# Tuning a two-helix minibinder against a PAS domain protein

The target is a PAS domain-containing protein from Flavobacteriaceae, shown here as what may be a single domain: MKYSLNKMMALDVYLSALNNADYKTVVNTLEPDNKGRMPLQSWDVIKEARLSLFEKAERQRDINCIKTLAKKLHWKNNIDTIFNNANFEALVVTDLHQNIVWVNKGFTKMTGYAKVEALNKTPRFLQGPETNVNTKTQIKNNLKQNIPFKTQVINYKKNGTKYNCEVKIFPLFNYTSKTHFIALEQQVS

The starting design is a 64-residue minibinder: SHISLANYLEIVRLIREAARDLEEFVEELEREDDPESGFDYEALREMFREELKKLFIEMVKAAQ

Predicted starting complex, target first:
Amino acid sequence: MKYSLNKMMALDVYLSALNNADYKTVVNTLEPDNKGRMPLQSWDVIKEARLSLFEKAERQRDINCIKTLAKKLHWKNNIDTIFNNANFEALVVTDLHQNIVWVNKGFTKMTGYAKVEALNKTPRFLQGPETNVNTKTQIKNNLKQNIPFKTQVINYKKNGTKYNCEVKIFPLFNYTSKTHFIALEQQVS
Amino acid sequence: SHISLANYLEIVRLIREAARDLEEFVEELEREDDPESGFDYEALREMFREELKKLFIEMVKAAQ
């Protein structure tokens, strides 16, 4: 049976079910309050907790999207191993020619580019004047390997803002053949 | 240790507001998702319930 979160608070149900005698017993174990308002720090604690939970939910949904792609595209990689203890803001999946086939919402938040603007392009559109040529060459050479690698590359948001992007790239295999790459990306400065 | 009734009720109110916001967030995620994705939104709700219970207990302790 599924229920909404609005029914999840067992305490709310408990309090709402109390008869008058039980209610008076609970109230009598409480001290009178001077004013009845929580400090603003209590609001901040709840605000931070909600933001943390939103991030956890988006992470879980993103990983599920990758697992769904893995089933559809017959990837044999252990997807949980890729994401174990790995932080990311953006996920980018490419074919062997680096054409983008899928991105998460975090990609749009990080770069400012909508998904439709990125699909079927190489990541070259993120590069600019300060993007290091040696870094691009190292990435090209490492993509030929069959092992994961990590690097940092200077990219540019849609509004022109420069950022240093940490990129963790994993090759994805259909049986024994490499077919795709996934990049786990985050802004590091 | 004792907590005032007013502080206790305010904590309950804040937790209920958070639960409402989290439910709206989950409903939006589910609405946007591929119907065939197989993502377990009820497991996500259960995780949120457990975290809100922990937060409630912590807030009651802090108000004592």

The binder's first helix runs across the target's M38, W43 and I46, past R50, and on to a nonpolar patch formed by L53, F54 and A57. Beyond that lie the target's charged E58, R61 and K105. The binder's second helix also rests on the target's I46, L53 and A57.

Every structure and binding outcome here comes from prediction, not measurement. Each trial edits the best design so far, called the parent, and edits always refer to binder residues.

## 1. L14M and F25K

In the first helix, binder L14 touches target W43 and I46, while binder F25 lies against target F54, A57 and E58. With both edits, the predicted interaction is more favourable, and this variant becomes the parent.

M14 keeps the leucine's partners and adds target S42. K25 gives up target A57 but stays against F54 and forms a salt bridge with E58, despite the positive K105 and K109 nearby. Lysine plausibly suits this boundary by offering a nonpolar stem and a charged tip, though neither edit can be credited alone.

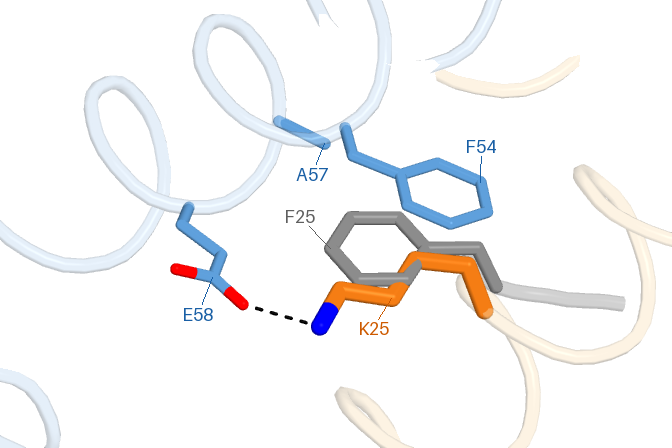
F25K beside target F54, A57 and E58, with the old side chain gray, the new one orange and target residues blue. Dashes in these pictures mark polar contacts in a single prediction; the text counts only contacts that most of the models share.

## 2. L29D

Binder L29, late in the first helix, sits against target A57 and R61, and its backbone hydrogen-bonds to R61. L29D pushes predicted binding sharply downward, so the parent stays.

D29 forms a salt bridge with target K105 but loses A57 and the hydrogen bond. A short, charged side chain is probably a poor substitute for nonpolar packing here.

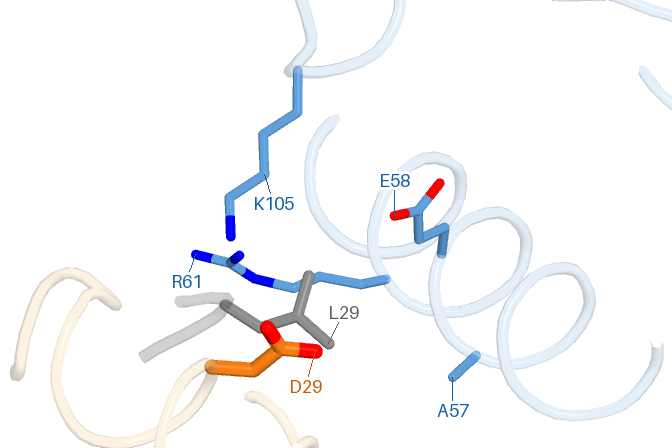
L29D with target A57, E58, R61 and K105.

## 3. L22F

Binder L22, in the first helix, nestles against target L53 and F54. Compared with the parent, the computed outcome for L22F is a large loss, and leucine stays.

The variant has no reliable bound model, so its contacts are unknown. The rigid ring may simply be too bulky for the space.

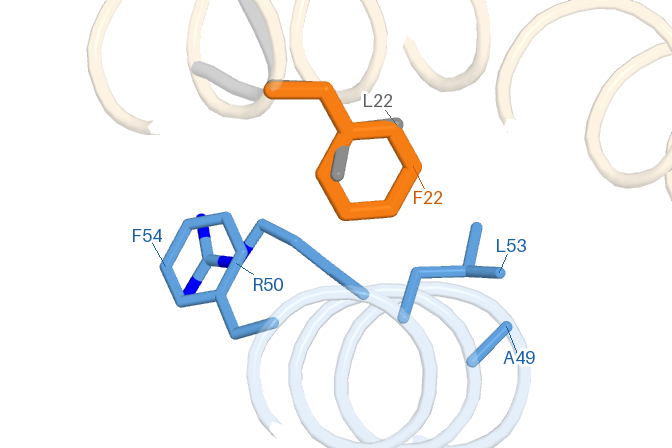
L22F laid onto the parent's pose, with target A49, R50, L53 and F54.

## 4. I57A

Binder I57, in the second helix, makes no consistent contact with the target. With I57A in place, the binder is predicted to roughly match the parent, and the edit is not kept.

Alanine finds no lasting partner either, which likely explains why trimming this side chain matters little.

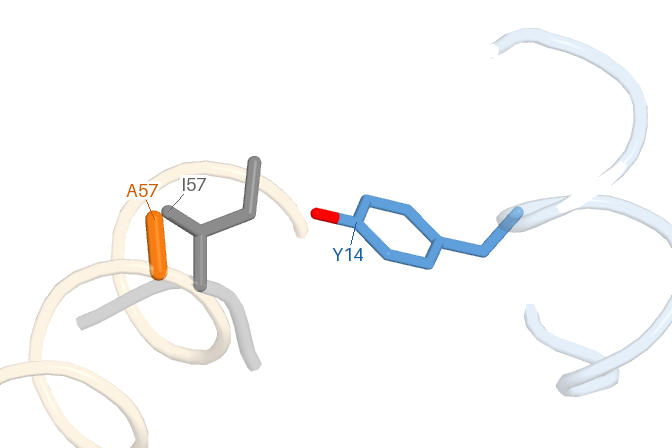
I57A with target Y14.

## 5. L22I and L29E

Binder L22 touches target L53 and F54, and binder L29 touches target A57 and R61. Together, the edits make the binder far less potent in the prediction, and both are dropped.

No dependable pose emerges. Isoleucine branches close to the backbone and may fit poorly, while glutamate puts charge beside a nonpolar contact. Either or both could be responsible.

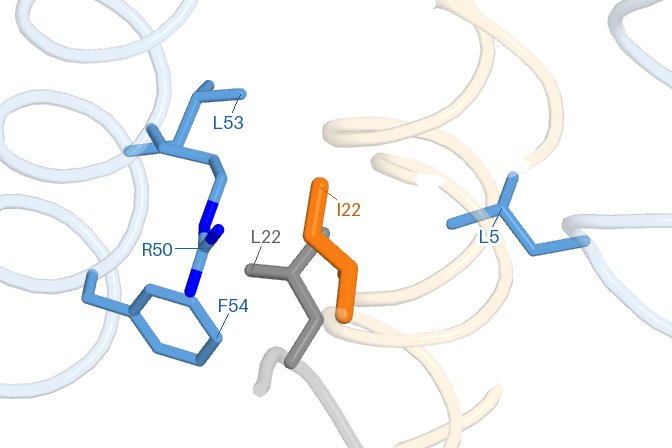
L22I with target L5, R50, L53 and F54.

## 6. F56W

In this parent, binder F56 in the second helix has no regular partner on the target. Under F56W, the modelled interaction is essentially unaffected, so phenylalanine remains.

The binder shifts its pose, but the larger ring gains no stable contact and seems to add nothing useful.

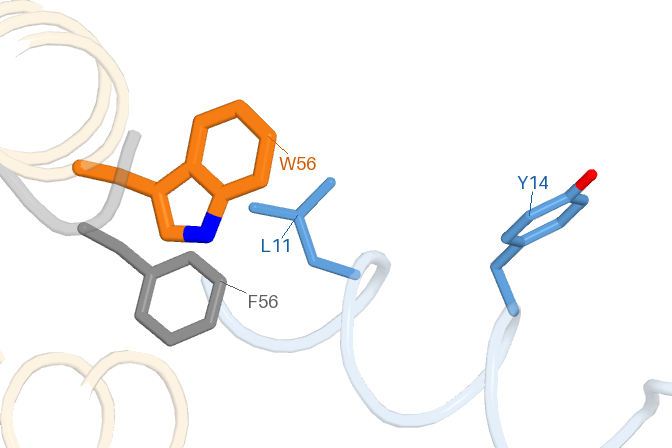
F56W with target L11 and Y14.

## 7. L22E and L44F

Binder L22 covers target L53 and F54, while binder L44 reaches target A57 from the second helix. The pair drives expected binding steeply down and is discarded.

The bound arrangement is too uncertain to read. Burying a charge against nonpolar residues is usually costly, but L44F may contribute too. All three variants that replace L22 fare badly, suggesting a need for leucine's shape as well as its greasiness.

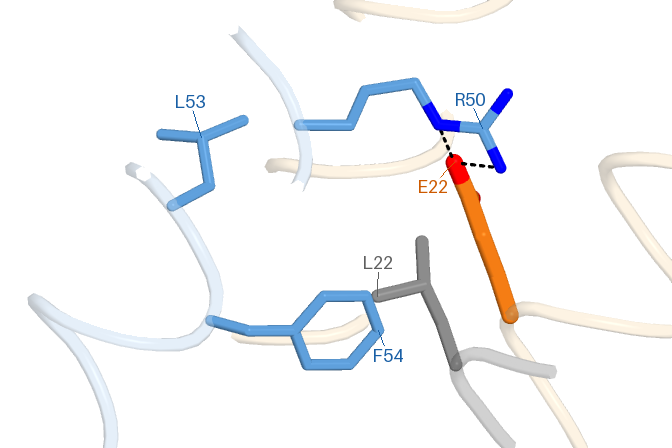
L22E with target R50, L53 and F54.

## 8. K25Y

Binder K25 lies along target F54 and pairs with E58. Against the parent, the predicted result for K25Y is a large loss, so lysine stays.

Y25 touches target F54, A57 and E58, and hydrogen-bonds to E58 and the F54 backbone. However, the salt bridge to E58 disappears, as do those from binder E28 to target K105 and binder E32 to target R61. The new contacts apparently cannot make up for the lost charge pairing.

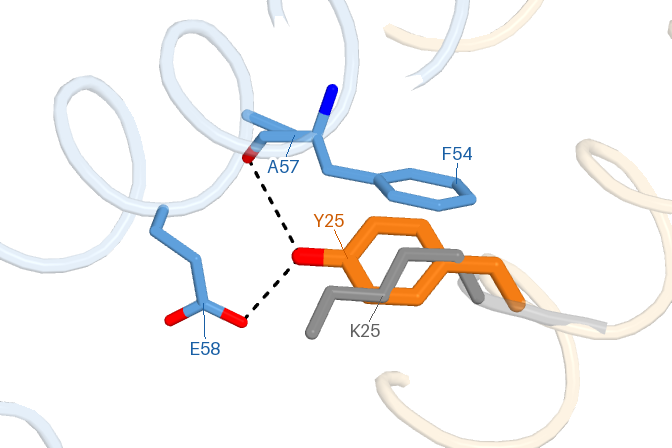
K25Y with target F54, A57 and E58.

## 9. R16Y

Binder R16, in the first helix, only grazes target N6 and M9. With R16Y, the binder looks level with the parent in computed binding, and the edit is set aside.

Y16 settles against target M9, a contact that may be too peripheral to matter.

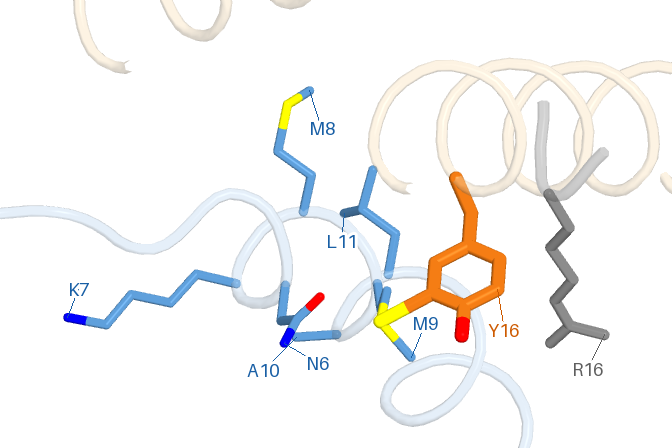
R16Y with target residues N6 through L11.

## 10. K25H

Binder K25 supplies both packing on target F54 and a salt bridge to E58. K25H leaves the binder with weaker predicted binding, and the parent stands.

H25 touches both residues but offers E58 a hydrogen bond in place of the salt bridge. Histidine is mostly neutral, so this again points to the value of a positive charge.

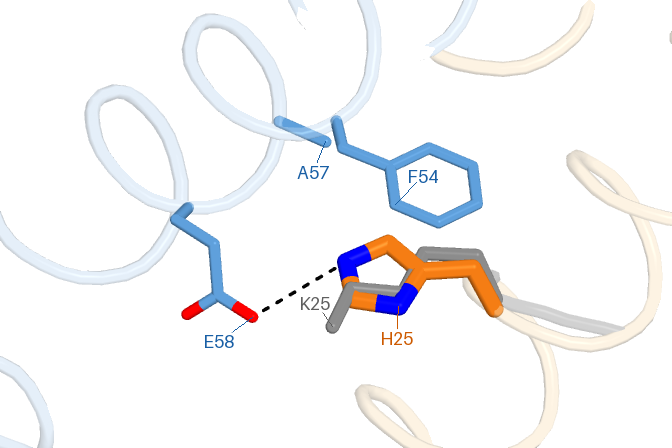
K25H with target F54, A57 and E58, the old binder laid onto the new pose.

## 11. L29M

Binder L29 contacts target A57 and R61. Under L29M, interaction with the target is predicted to improve, and this variant becomes the parent.

M29 retains those contacts and the backbone hydrogen bond to target R61, and also reaches E58. The pose shifts, and binder D33 pairs with target R61. Unlike aspartate, a long, flexible, nonpolar chain can likely spread over the carbon-rich stems of these charged residues.

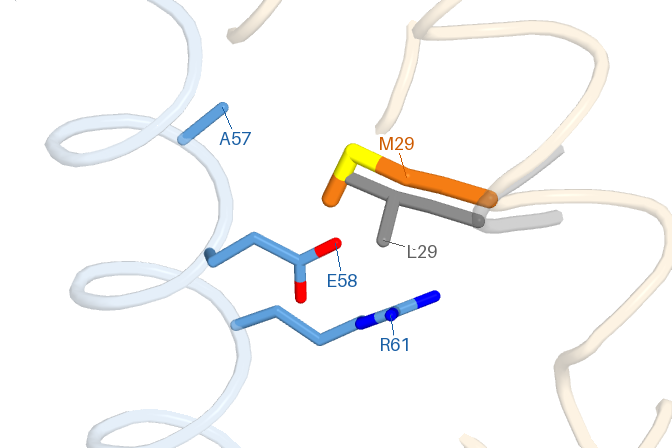
L29M with target A57, E58 and R61.

## 12. A18L

Binder A18, midway along the first helix, just brushes target I46 in this parent. A18L moves modelled binding upward and is carried forward.

L18 rests against target I46 and R50, probably filling space that alanine leaves open. The pose also adjusts, bringing binder I3 onto target T29 and binder K53 onto target Y14, while binder L55 leaves target I46. The benefit may therefore be more than local.

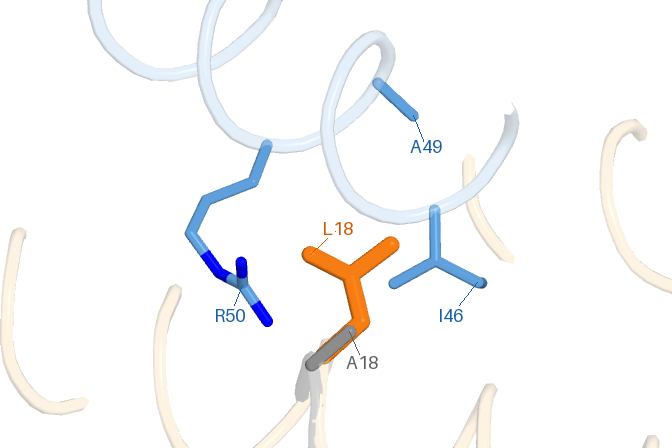
A18L with target I46, A49 and R50.

## 13. A19M

The neighbouring binder residue, A19, has no persistent target contact. Relative to the parent, A19M is a wash in predicted binding, and alanine stays.

The pose moves, yet M19 remains without a partner. Extra bulk seems to do little unless it meets the target.

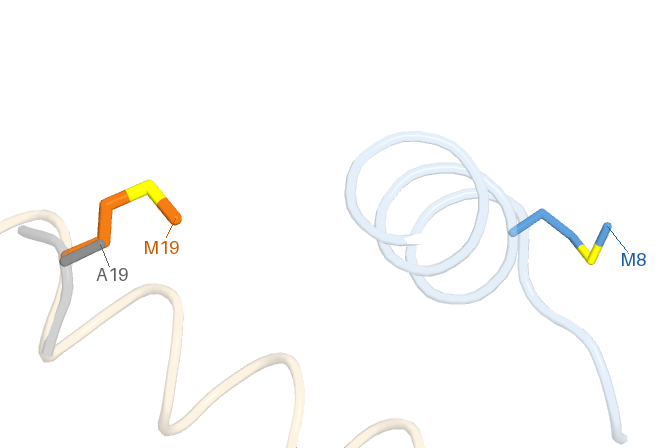
A19M with target M8.

## 14. I11W and K25Y

Binder I11, early in the first helix, touches target M38, and binder K25 engages target F54 and E58. With both edits, the binder is expected to underperform the parent, so neither is kept.

W11 still touches only target M38. Y25 again trades the salt bridge with target E58 for a hydrogen bond. That fits the earlier losses at position 25, but the tryptophan's own effect is unresolved.

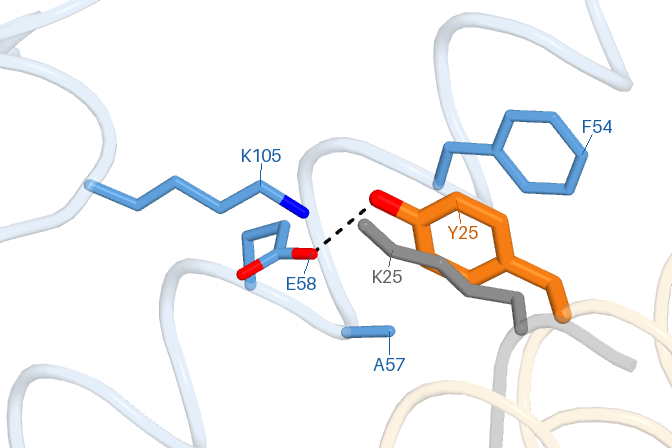
K25Y with target F54, A57, E58 and K105.

## 15. D33Y

Binder D33, in the loop between the helices, forms a salt bridge with target R61. D33Y leaves predicted potency about the same and is not adopted.

Y33 has no firm contact, but new hydrogen bonds join the binder's S37 backbone to target T68 and binder Y41 to target R61. These may compensate, or the original bridge may be worth little.

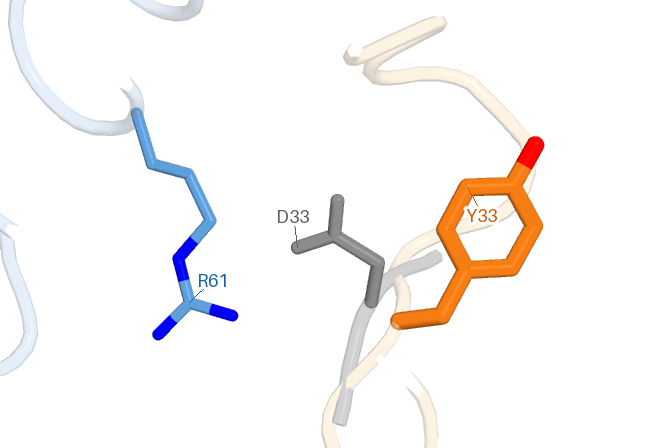
D33Y with target R61.

## 16. N7I and E27R

In the first helix, binder N7 touches target M38, while binder E27 has no settled partner. With these edits, the computed interaction is largely unchanged, and the parent is retained.

I7 spreads across target G36, R37 and M38, and R27 skims target S4. Binder E28 loses its salt bridge to target K105. The contacts do not reveal whether these effects cancel or are all minor.

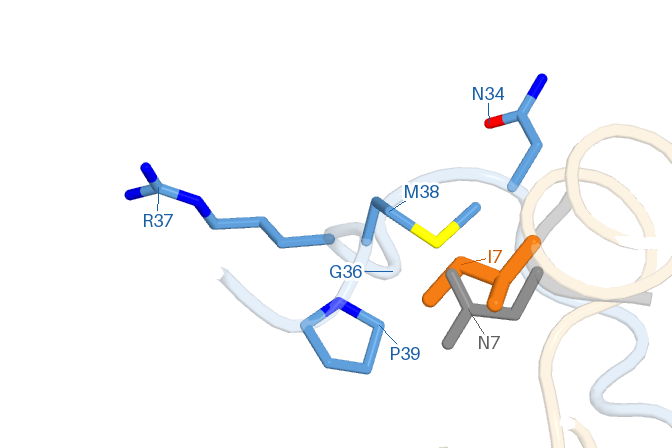
N7I with target N34, G36, R37, M38 and P39.

## The best design

The design from trial 12 ranks highest. It carries L14M, A18L, F25K and L29M, has a confidently modelled interface, and is predicted to bind far better than the start.

Its sequence is: SHISLANYLEIVRMIRELARDLEEKVEEMEREDDPESGFDYEALREMFREELKKLFIEMVKAAQ

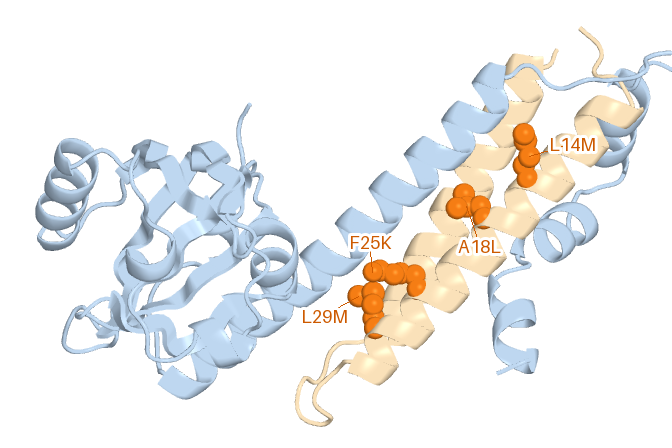
The final complex, with the target pale blue, the binder pale orange and side chains that differ from the start as orange spheres.

## What this target wants

The predictions favour a nonpolar stripe along the binder's first helix: leucine at 18 against target I46 and R50, leucine at 22 against L53 and F54, and methionine at 29 across A57, E58 and R61. At binder position 25 they favour lysine, which both touches target F54 and pairs with E58. Methionine at 14 fits against target S42, W43 and I46, though its separate contribution is unknown.

They argue against replacing binder L22, putting an acidic residue at 29, or trading the charge at 25 for a neutral ring. Edits at binder positions 16, 19, 33, 56 and 57, and at 7 and 27 together, make little predicted difference. The favoured approach is to fill gaps along the central stripe with well-fitting nonpolar side chains while preserving the salt bridge to target E58.